Scientist: Our target is a 4'-phosphopantetheinyl transferase domain-containing protein from Oleiagrimonas: MPARASRDLSDDAVHVWRLPYRRGEGRAPLRRLLAAYLDTTSDRVQFHDGEHGRPVLRDAPTALDFNWSHSGDIALVAIARGLPQLGIDIEVSRPRPRALALAERFFAIDEHTRIAALPDTQRTDAFLRLWTAKEAVLKGLGEGLRYGLHRVAFRLVEGEPVAHAFDGPVGPPGAWQLHPLARPDFTACLAWRGAPRRVHWLHMTES

The starting nanobody, numbered sequentially rather than by an antibody scheme, is: QVQLQESGGGLVQAGGSLRLSCAASGNIDDNDIMGWYRQAPGKEREFVAAIVFPVGPSYADSVKGRFTISRDNAKNTVYLQMNSLKPEDTAVYYCASLLDDYWGQGTQVTVSS

This is the structural model for those sequences.
Amino acid sequence: MPARASRDLSDDAVHVWRLPYRRGEGRAPLRRLLAAYLDTTSDRVQFHDGEHGRPVLRDAPTALDFNWSHSGDIALVAIARGLPQLGIDIEVSRPRPRALALAERFFAIDEHTRIAALPDTQRTDAFLRLWTAKEAVLKGLGEGLRYGLHRVAFRLVEGEPVAHAFDGPVGPPGAWQLHPLARPDFTACLAWRGAPRRVHWLHMTES
Amino acid sequence: QVQLQESGGGLVQAGGSLRLSCAASGNIDDNDIMGWYRQAPGKEREFVAAIVFPVGPSYADSVKGRFTISRDNAKNTVYLQMNSLKPEDTAVYYCASLLDDYWGQGTQVTVSS
Repeated sequence: MPARASRDLSDDAVHVWRLPYRRGEGRAPLRRLLAAYLDTTSDRVQFHDGEHGRPVLRDAPTALDFNWSHSGDIALVAIARGLPQLGIDIEVSRPRPRALALAERFFAIDEHTRIAALPDTQRTDAFLRLWTAKEAVLKGLGEGLRYGLHRVAFRLVEGEPVAHAFDGPVGPPGAWQLHPLARPDFTACLAWRGAPRRVHWLHMTES
Repeated sequence: QVQLQESGGGLVQAGGSLRLSCAASGNIDDNDIMGWYRQAPGKEREFVAAIVFPVGPSYADSVKGRFTISRDNAKNTVYLQMNSLKPEDTAVYYCASLLDDYWGQGTQVTVSS
């Protein structure tokens, strides 16, 4: 449970929670989870929105960092100590009829070319693996920078996104840790700038 | 299911301005691509502008410098500010959530010479 797991959050770990998410809940599930890590009540968890709407703890007297993403009925919340450049992104598995056109418009040219060369049945999955990796890194940057998705370029190696070429303040690909998270029902990626850490995958269970 | 509703279309003289709004009635993921497309009579629907949170806007060459897309997440609304309008901009303008493939009904923009 969150209270027990919060005691295990060491400086060399990242906790990633899978939560059920319902439309209209807003940030309530996020507040409940962070309250356990802050040893407080959820009504006392206050956020300040960053330049692009990313929530940041308003009263951050500790080095507790988080990022979250939700898609469909799933939310993922990444939590760590001393990792201000931490990002996570999730997209549920479903048809994306615009995937190739979006890659053509927004991805690096060779990324689009590689997706277009795949059989039709594989294109959406390839797109989502690249999309979530790019979003995780850009959310980790968070701080009001506007990037092109093409400036954070990846290759798929055996189906997994591997950083290929990063341009600008994001810095070199080697500065980032990338943890792709593919499941039958969603595609996601966890990213942070810094040293490797152990990733602990956690589920919120209600039964 | 998200519903998108465009507004702000109308008749305007060349050189004038219009601001289109697109209100969403559902919850759109904050990492989706929101955009505008347009369709003139007898032509195919064409890209106008898109905004990808957090990366920012992209524009068709024909509208760069004249049109500005913006997003207000608090109001769940996307805007298209159209300045220096030309008769060639006459079309039905559609708002879209492109990653999830939701489309609005369209709003007519007519630019008279």

How does it sit?

Colleague: Every structure and outcome here is computed, with no lab measurement. The binder's Ile33, Val52, Leu98 and Leu99 cover a hydrophobic patch formed by the target's Leu102, Phe106, Phe127 and Trp131. In CDR3, Asp100 and Asp101 pair with target arginines 94, 96 and 98. CDR1 lies by the target's Asp89 and Glu91, and CDR2 reaches its Tyr147 and Leu149.

Scientist: How does p.Gly56Ser change predicted affinity?

Colleague: It holds steady. This CDR2 glycine only grazes the target's Arg146. Serine rests against it, but the binder's Val55 loses target Leu149, perhaps offsetting that. The starting design remains the incumbent, our best so far.

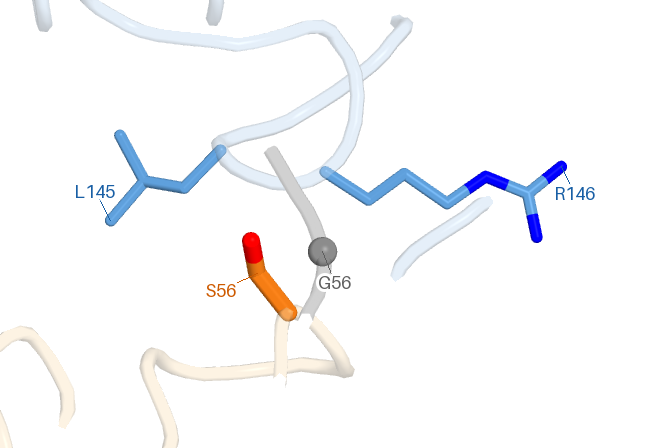
The p.Gly56Ser site by Leu145 and Arg146, with the old side chain gray, the new one orange and target residues blue. These views use one predicted model apiece and draw its polar contacts as dashes; the discussion ignores those that don't recur across predictions.

Scientist: Do p.Asn27Asp, p.Leu98Met and p.Asp101Pro together make a better binder?

Colleague: No, a worse one is predicted, with no reliable placement. Asn27 hardly contacts the target, while Leu98 meets target Leu102. Proline cannot keep Asp101's salt bridge to target Arg98, a possible cost, but no mutation is isolated.

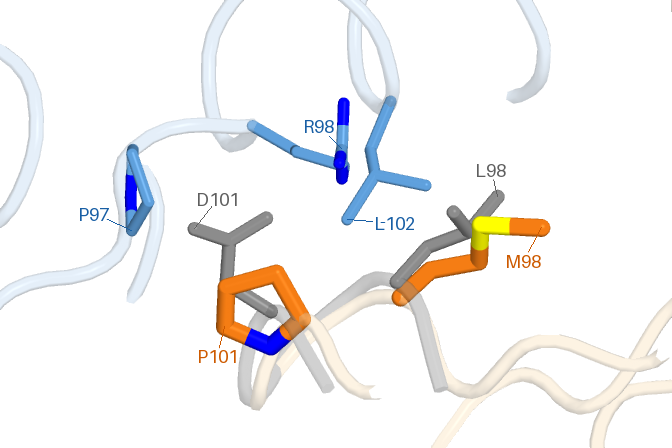
The p.Leu98Met and p.Asp101Pro sites with target Pro97, Arg98 and Leu102.

Scientist: We are choosing what to keep, so should p.Leu99Asn bind worse than the incumbent?

Colleague: Yes, far worse by prediction. Leu99 nestles against the target's Arg96, Phe127 and Trp131. The variant's pose is uncertain, but a polar amide probably suits those aromatic rings poorly.

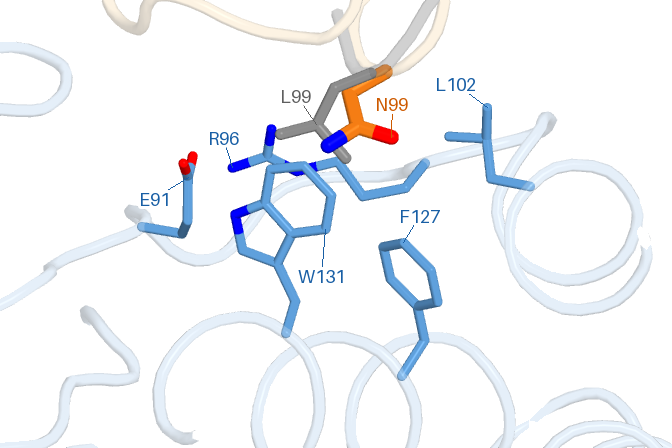
The p.Leu99Asn variant laid onto the earlier pose, near target Arg96, Phe127 and Trp131.

Scientist: Do p.Asp29Phe, p.Ile33Tyr and p.Leu99Tyr leave binding unchanged?

Colleague: No, predicted binding drops sharply, and no dependable pose emerges. Ile33 and Leu99 both touch target Trp131, so tyrosines might crowd that patch, though their effects can't be separated from that of Phe29.

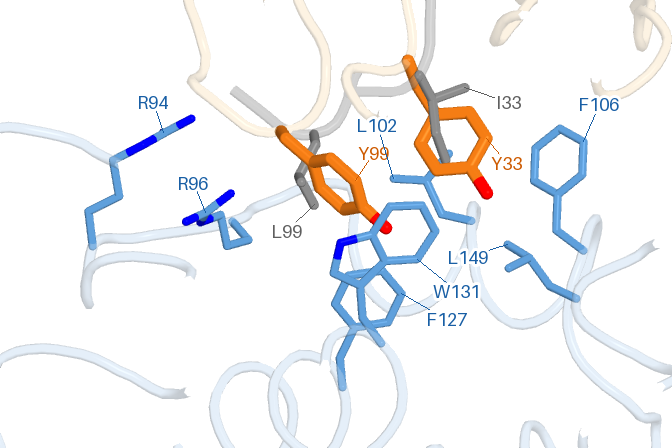
The p.Ile33Tyr and p.Leu99Tyr sites with target Leu102, Phe106, Phe127 and Trp131.

Scientist: Were the binder to carry p.Asp29Lys, how would it fare?

Colleague: Likely far better. Asp29, in CDR1, puts a negative charge beside the target's Glu91. Lysine forms salt bridges with Glu91 and Asp89, lies against His70, and hydrogen-bonds to Ser69 and the Ile90 backbone. Turning repulsion into attraction plausibly explains the gain. This becomes the incumbent.

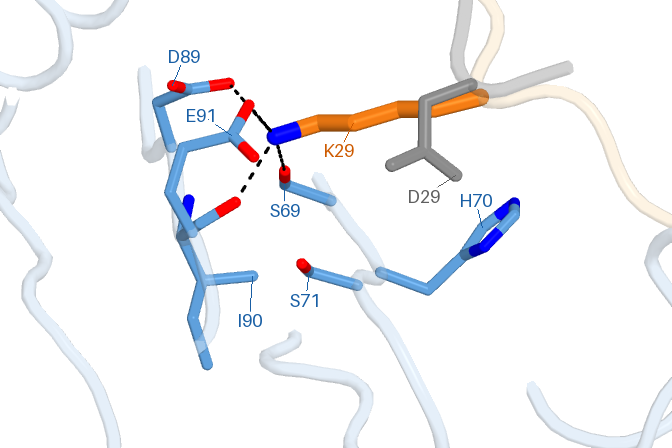
The p.Asp29Lys site with target Ser69, His70, Asp89, Ile90 and Glu91.

Scientist: Is p.Asp100Asn an improvement or a regression?

Colleague: A predicted regression. Asp100 also sits near target Glu91, but it makes salt bridges with Arg94 and Arg96. Neutral asparagine gives up both and hydrogen-bonds to Arg94 instead. The bridges seem worth more than relief from the repulsion.

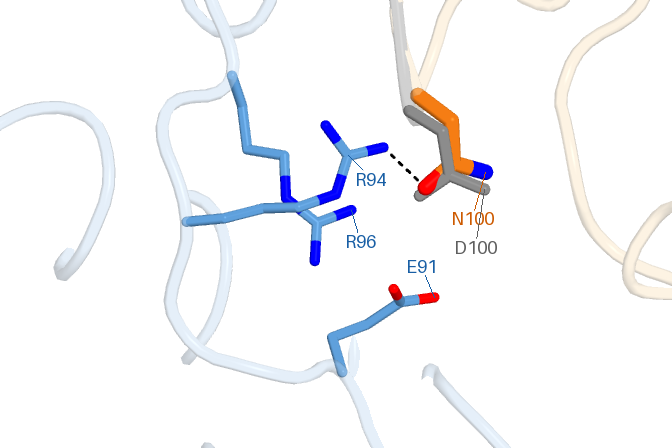
The p.Asp100Asn site with target Glu91, Arg94 and Arg96.

Scientist: Describe the change in predicted affinity from p.Ile33Leu, p.Leu98Phe and p.Leu99Ile.

Colleague: It falls steeply, leaving the pose unresolved. The original residues cover the target's Leu102, Phe106, Phe127 and Trp131. All the replacements are hydrophobic, which suggests shape matters too, though no single mutation can be blamed.

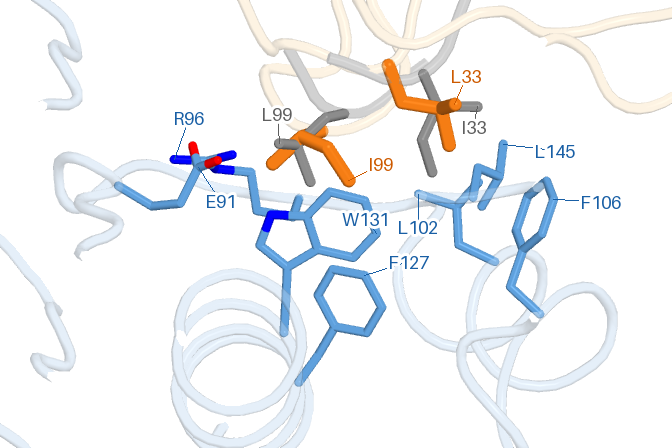
The p.Ile33Leu and p.Leu99Ile sites with target Leu102, Phe106, Phe127 and Trp131.

Scientist: Does p.Gly56His make a better binder?

Colleague: Yes, the prediction says so. Where glycine offers almost nothing, histidine lies against the target's Arg146 and Gly148 and hydrogen-bonds to the Arg146 backbone, probably anchoring CDR2. The pose shifts: the binder's Asn31 and Val52 reach target Leu145, and its Phe53 reaches Arg146, while Lys29 lets go of Asp89 and Ile90. The new incumbent carries Lys29 and His56.

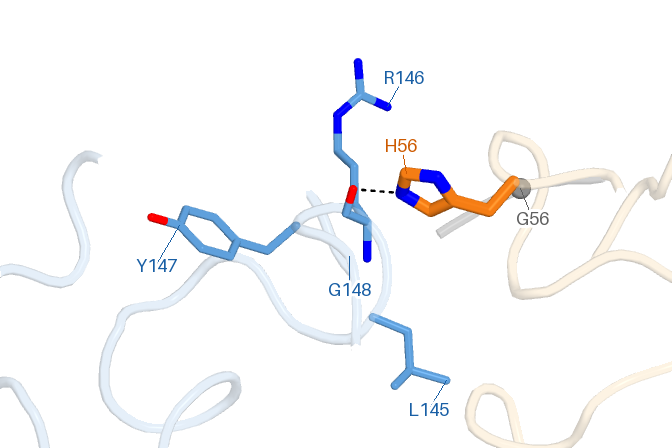
The p.Gly56His site by target Arg146 and Gly148, with the old binder laid onto the new pose.

Scientist: Should p.Asp30Glu bind worse than the incumbent?

Colleague: No, about the same is expected. This CDR1 acid goes from brushing target Leu145 to brushing His52 and Gly53, so little seems at stake. The incumbent stays.

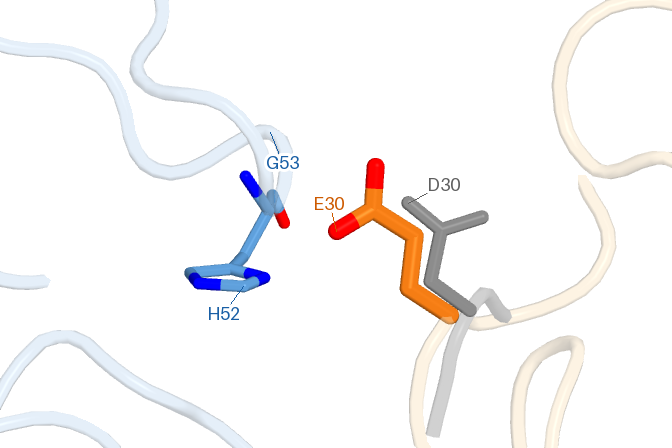
The p.Asp30Glu site with target His52 and Gly53.

Scientist: Does p.Tyr102Phe leave binding unchanged?

Colleague: Yes, essentially, as modelled. CDR3's Tyr102 has no stable target contact, so its hydroxyl appears dispensable. Phenylalanine skims target Arg94, and the binder's Trp103 loses Arg98. We keep tyrosine.

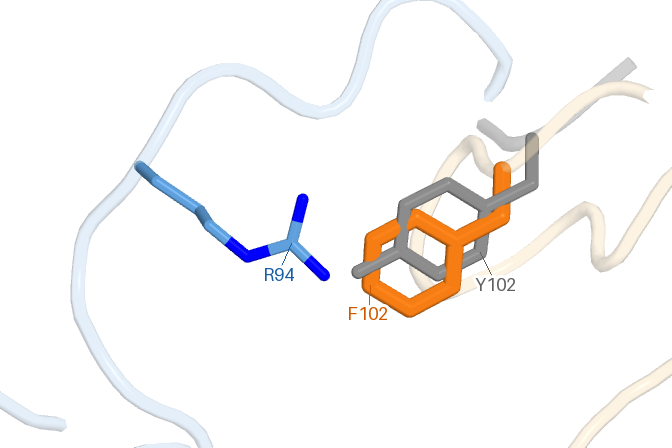
The p.Tyr102Phe site with target Arg94.

Scientist: How would the binder fare with p.Leu98Ile?

Colleague: Likely far worse. Isoleucine keeps leucine's contact with target Leu102 and adds Arg98, while the binder's Ser58 and Tyr59 gain hydrogen bonds to Arg105. These contacts don't explain the loss. Branching closer to the backbone may strain CDR3, but that is a guess.

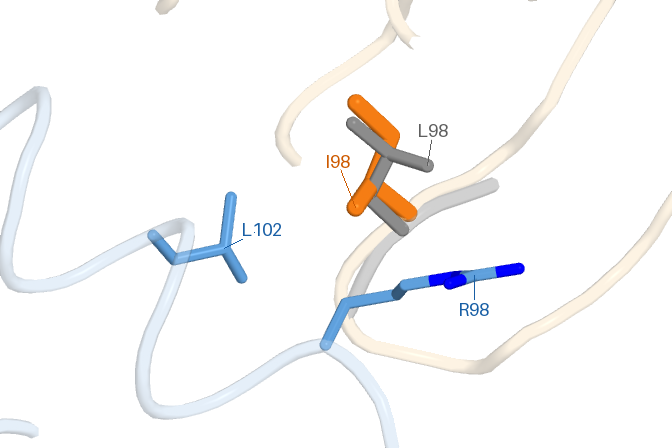
The p.Leu98Ile site with target Arg98 and Leu102.

Scientist: Is p.Lys29Asp an improvement or a regression?

Colleague: A large predicted regression. Lysine's salt bridge to target Glu91 disappears, and aspartate finds no lasting partner. Even in the shifted pose, this acidic region seems to prefer a positive charge.

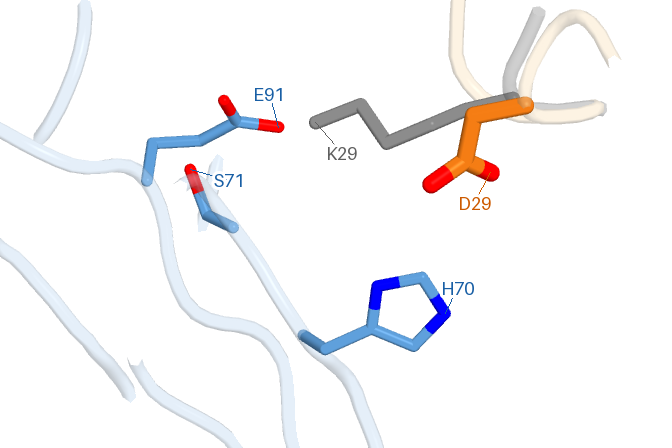
The p.Lys29Asp site with target His70, Ser71 and Glu91.

Scientist: What does p.Asn27Leu do to predicted affinity?

Colleague: It falls. Asn27, in CDR1, now has no consistent target contact, and leucine only brushes target Arg23, so the contacts offer no clear reason.

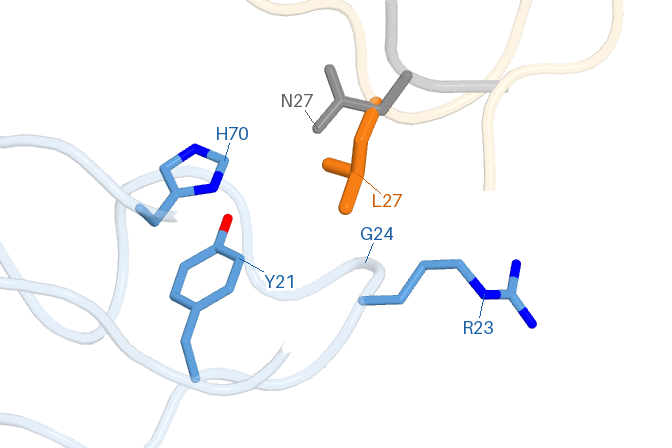
The p.Asn27Leu site with target Tyr21, Arg23 and His70.

Scientist: Does p.His56Ile make a better binder?

Colleague: No, a much worse one is predicted. Isoleucine still touches target Arg146, but loses Gly148 and the backbone hydrogen bond, which its side chain cannot make. The binder's Phe53 and Val55 also leave Arg146, and new contacts elsewhere apparently don't compensate. Given serine's showing, this position seems to reward size and hydrogen bonding together.

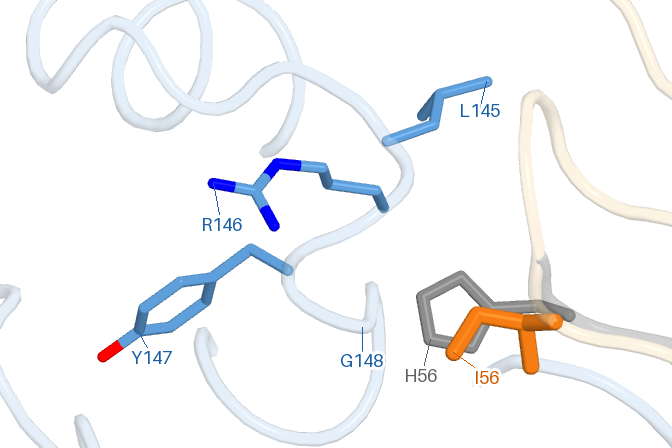
The p.His56Ile site with target Arg146, Tyr147 and Gly148.

Scientist: Should a design with p.Asp32Lys, p.Pro54Asp and p.Pro57Thr bind worse than the incumbent?

Colleague: No, it is predicted to bind better. None of the old residues holds a steady target contact. In CDR1, Lys32 forms salt bridges with the target's Asp89 and Glu135 and leans on Leu145. In CDR2, Asp54 pairs with Arg146, Thr57 grazes Phe106, and His56 adds a hydrogen bond to the Gly148 backbone. A few contacts go, including binder Ile33's with Phe106. Charge matching is a plausible cause, but the credit belongs to the set, and all three carry forward.

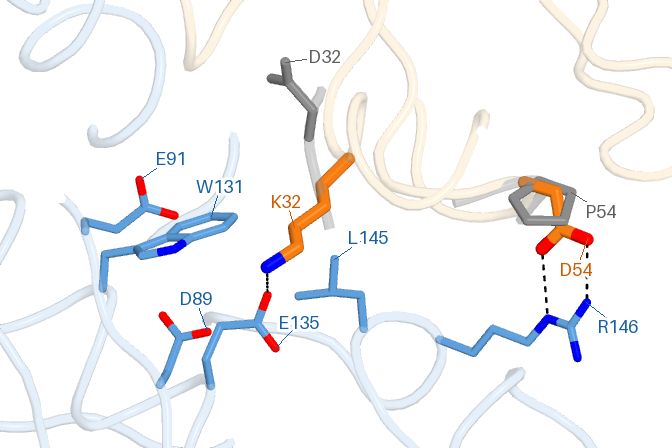
The p.Asp32Lys and p.Pro54Asp sites with target Asp89, Glu135, Leu145 and Arg146.

Scientist: Does p.Val52Ala leave binding unchanged?

Colleague: No, predicted binding goes down. CDR2's Val52 spans the target's Phe106 and Leu145, whereas alanine reaches only Phe106. The binder's Ser58 also loses Phe106. Ile33 and Leu99 pick up contacts, but the smaller side chain probably leaves a gap. Valine stays.

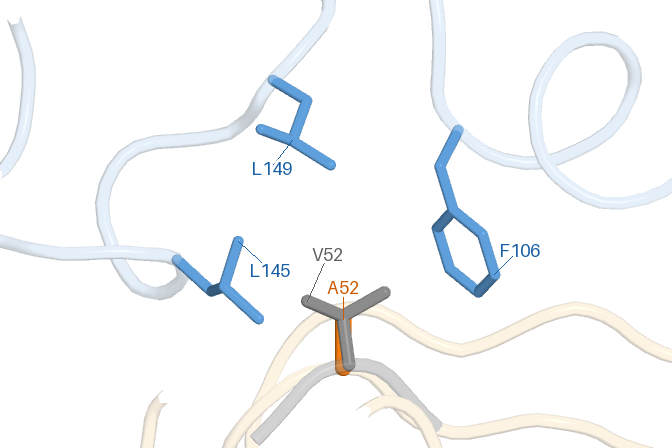
The p.Val52Ala site with target Phe106, Leu145 and Leu149.

Scientist: Which design is best overall?

Colleague: The one with p.Asp29Lys, p.Asp32Lys, p.Pro54Asp, p.Gly56His and p.Pro57Thr. It has a confidently modelled interface and is predicted to bind far better than the starting design.

Its sequence is: QVQLQESGGGLVQAGGSLRLSCAASGNIKDNKIMGWYRQAPGKEREFVAAIVFDVHTSYADSVKGRFTISRDNAKNTVYLQMNSLKPEDTAVYYCASLLDDYWGQGTQVTVSS

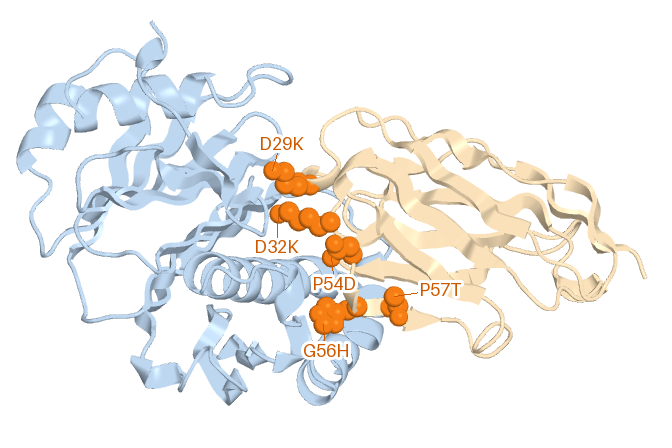
The final complex, with the target pale blue, the binder pale orange and side chains that differ from the start as orange spheres.

Scientist: So what does this target want from a binder?

Colleague: The predictions favor a closely fitted hydrophobic core with matched charges around it. Keep the binder's Val52, Leu98 and Leu99 against the target's helical patch of Leu102, Phe106, Phe127, Trp131 and Leu145. Ile33 belongs to that core too, though it is never changed alone.

Toward the target's acidic Asp89, Glu91 and Glu135, they favor lysine in CDR1. Position 29 has the direct evidence, although Lys32 holds the salt bridges in the final model. Toward the target's arginines, they favor Asp100 and, less certainly, Asp54 and Asp101. At binder position 56 they favor histidine, hydrogen-bonding to the backbone of target Arg146 and Gly148.

Avoid an acid at binder position 29, a neutral amide at 100, and leucine at 27 or isoleucine at 56. In the core, avoid shrinking position 52 or making 99 polar, and distrust conservative swaps: even isoleucine for Leu98 carries a large predicted cost.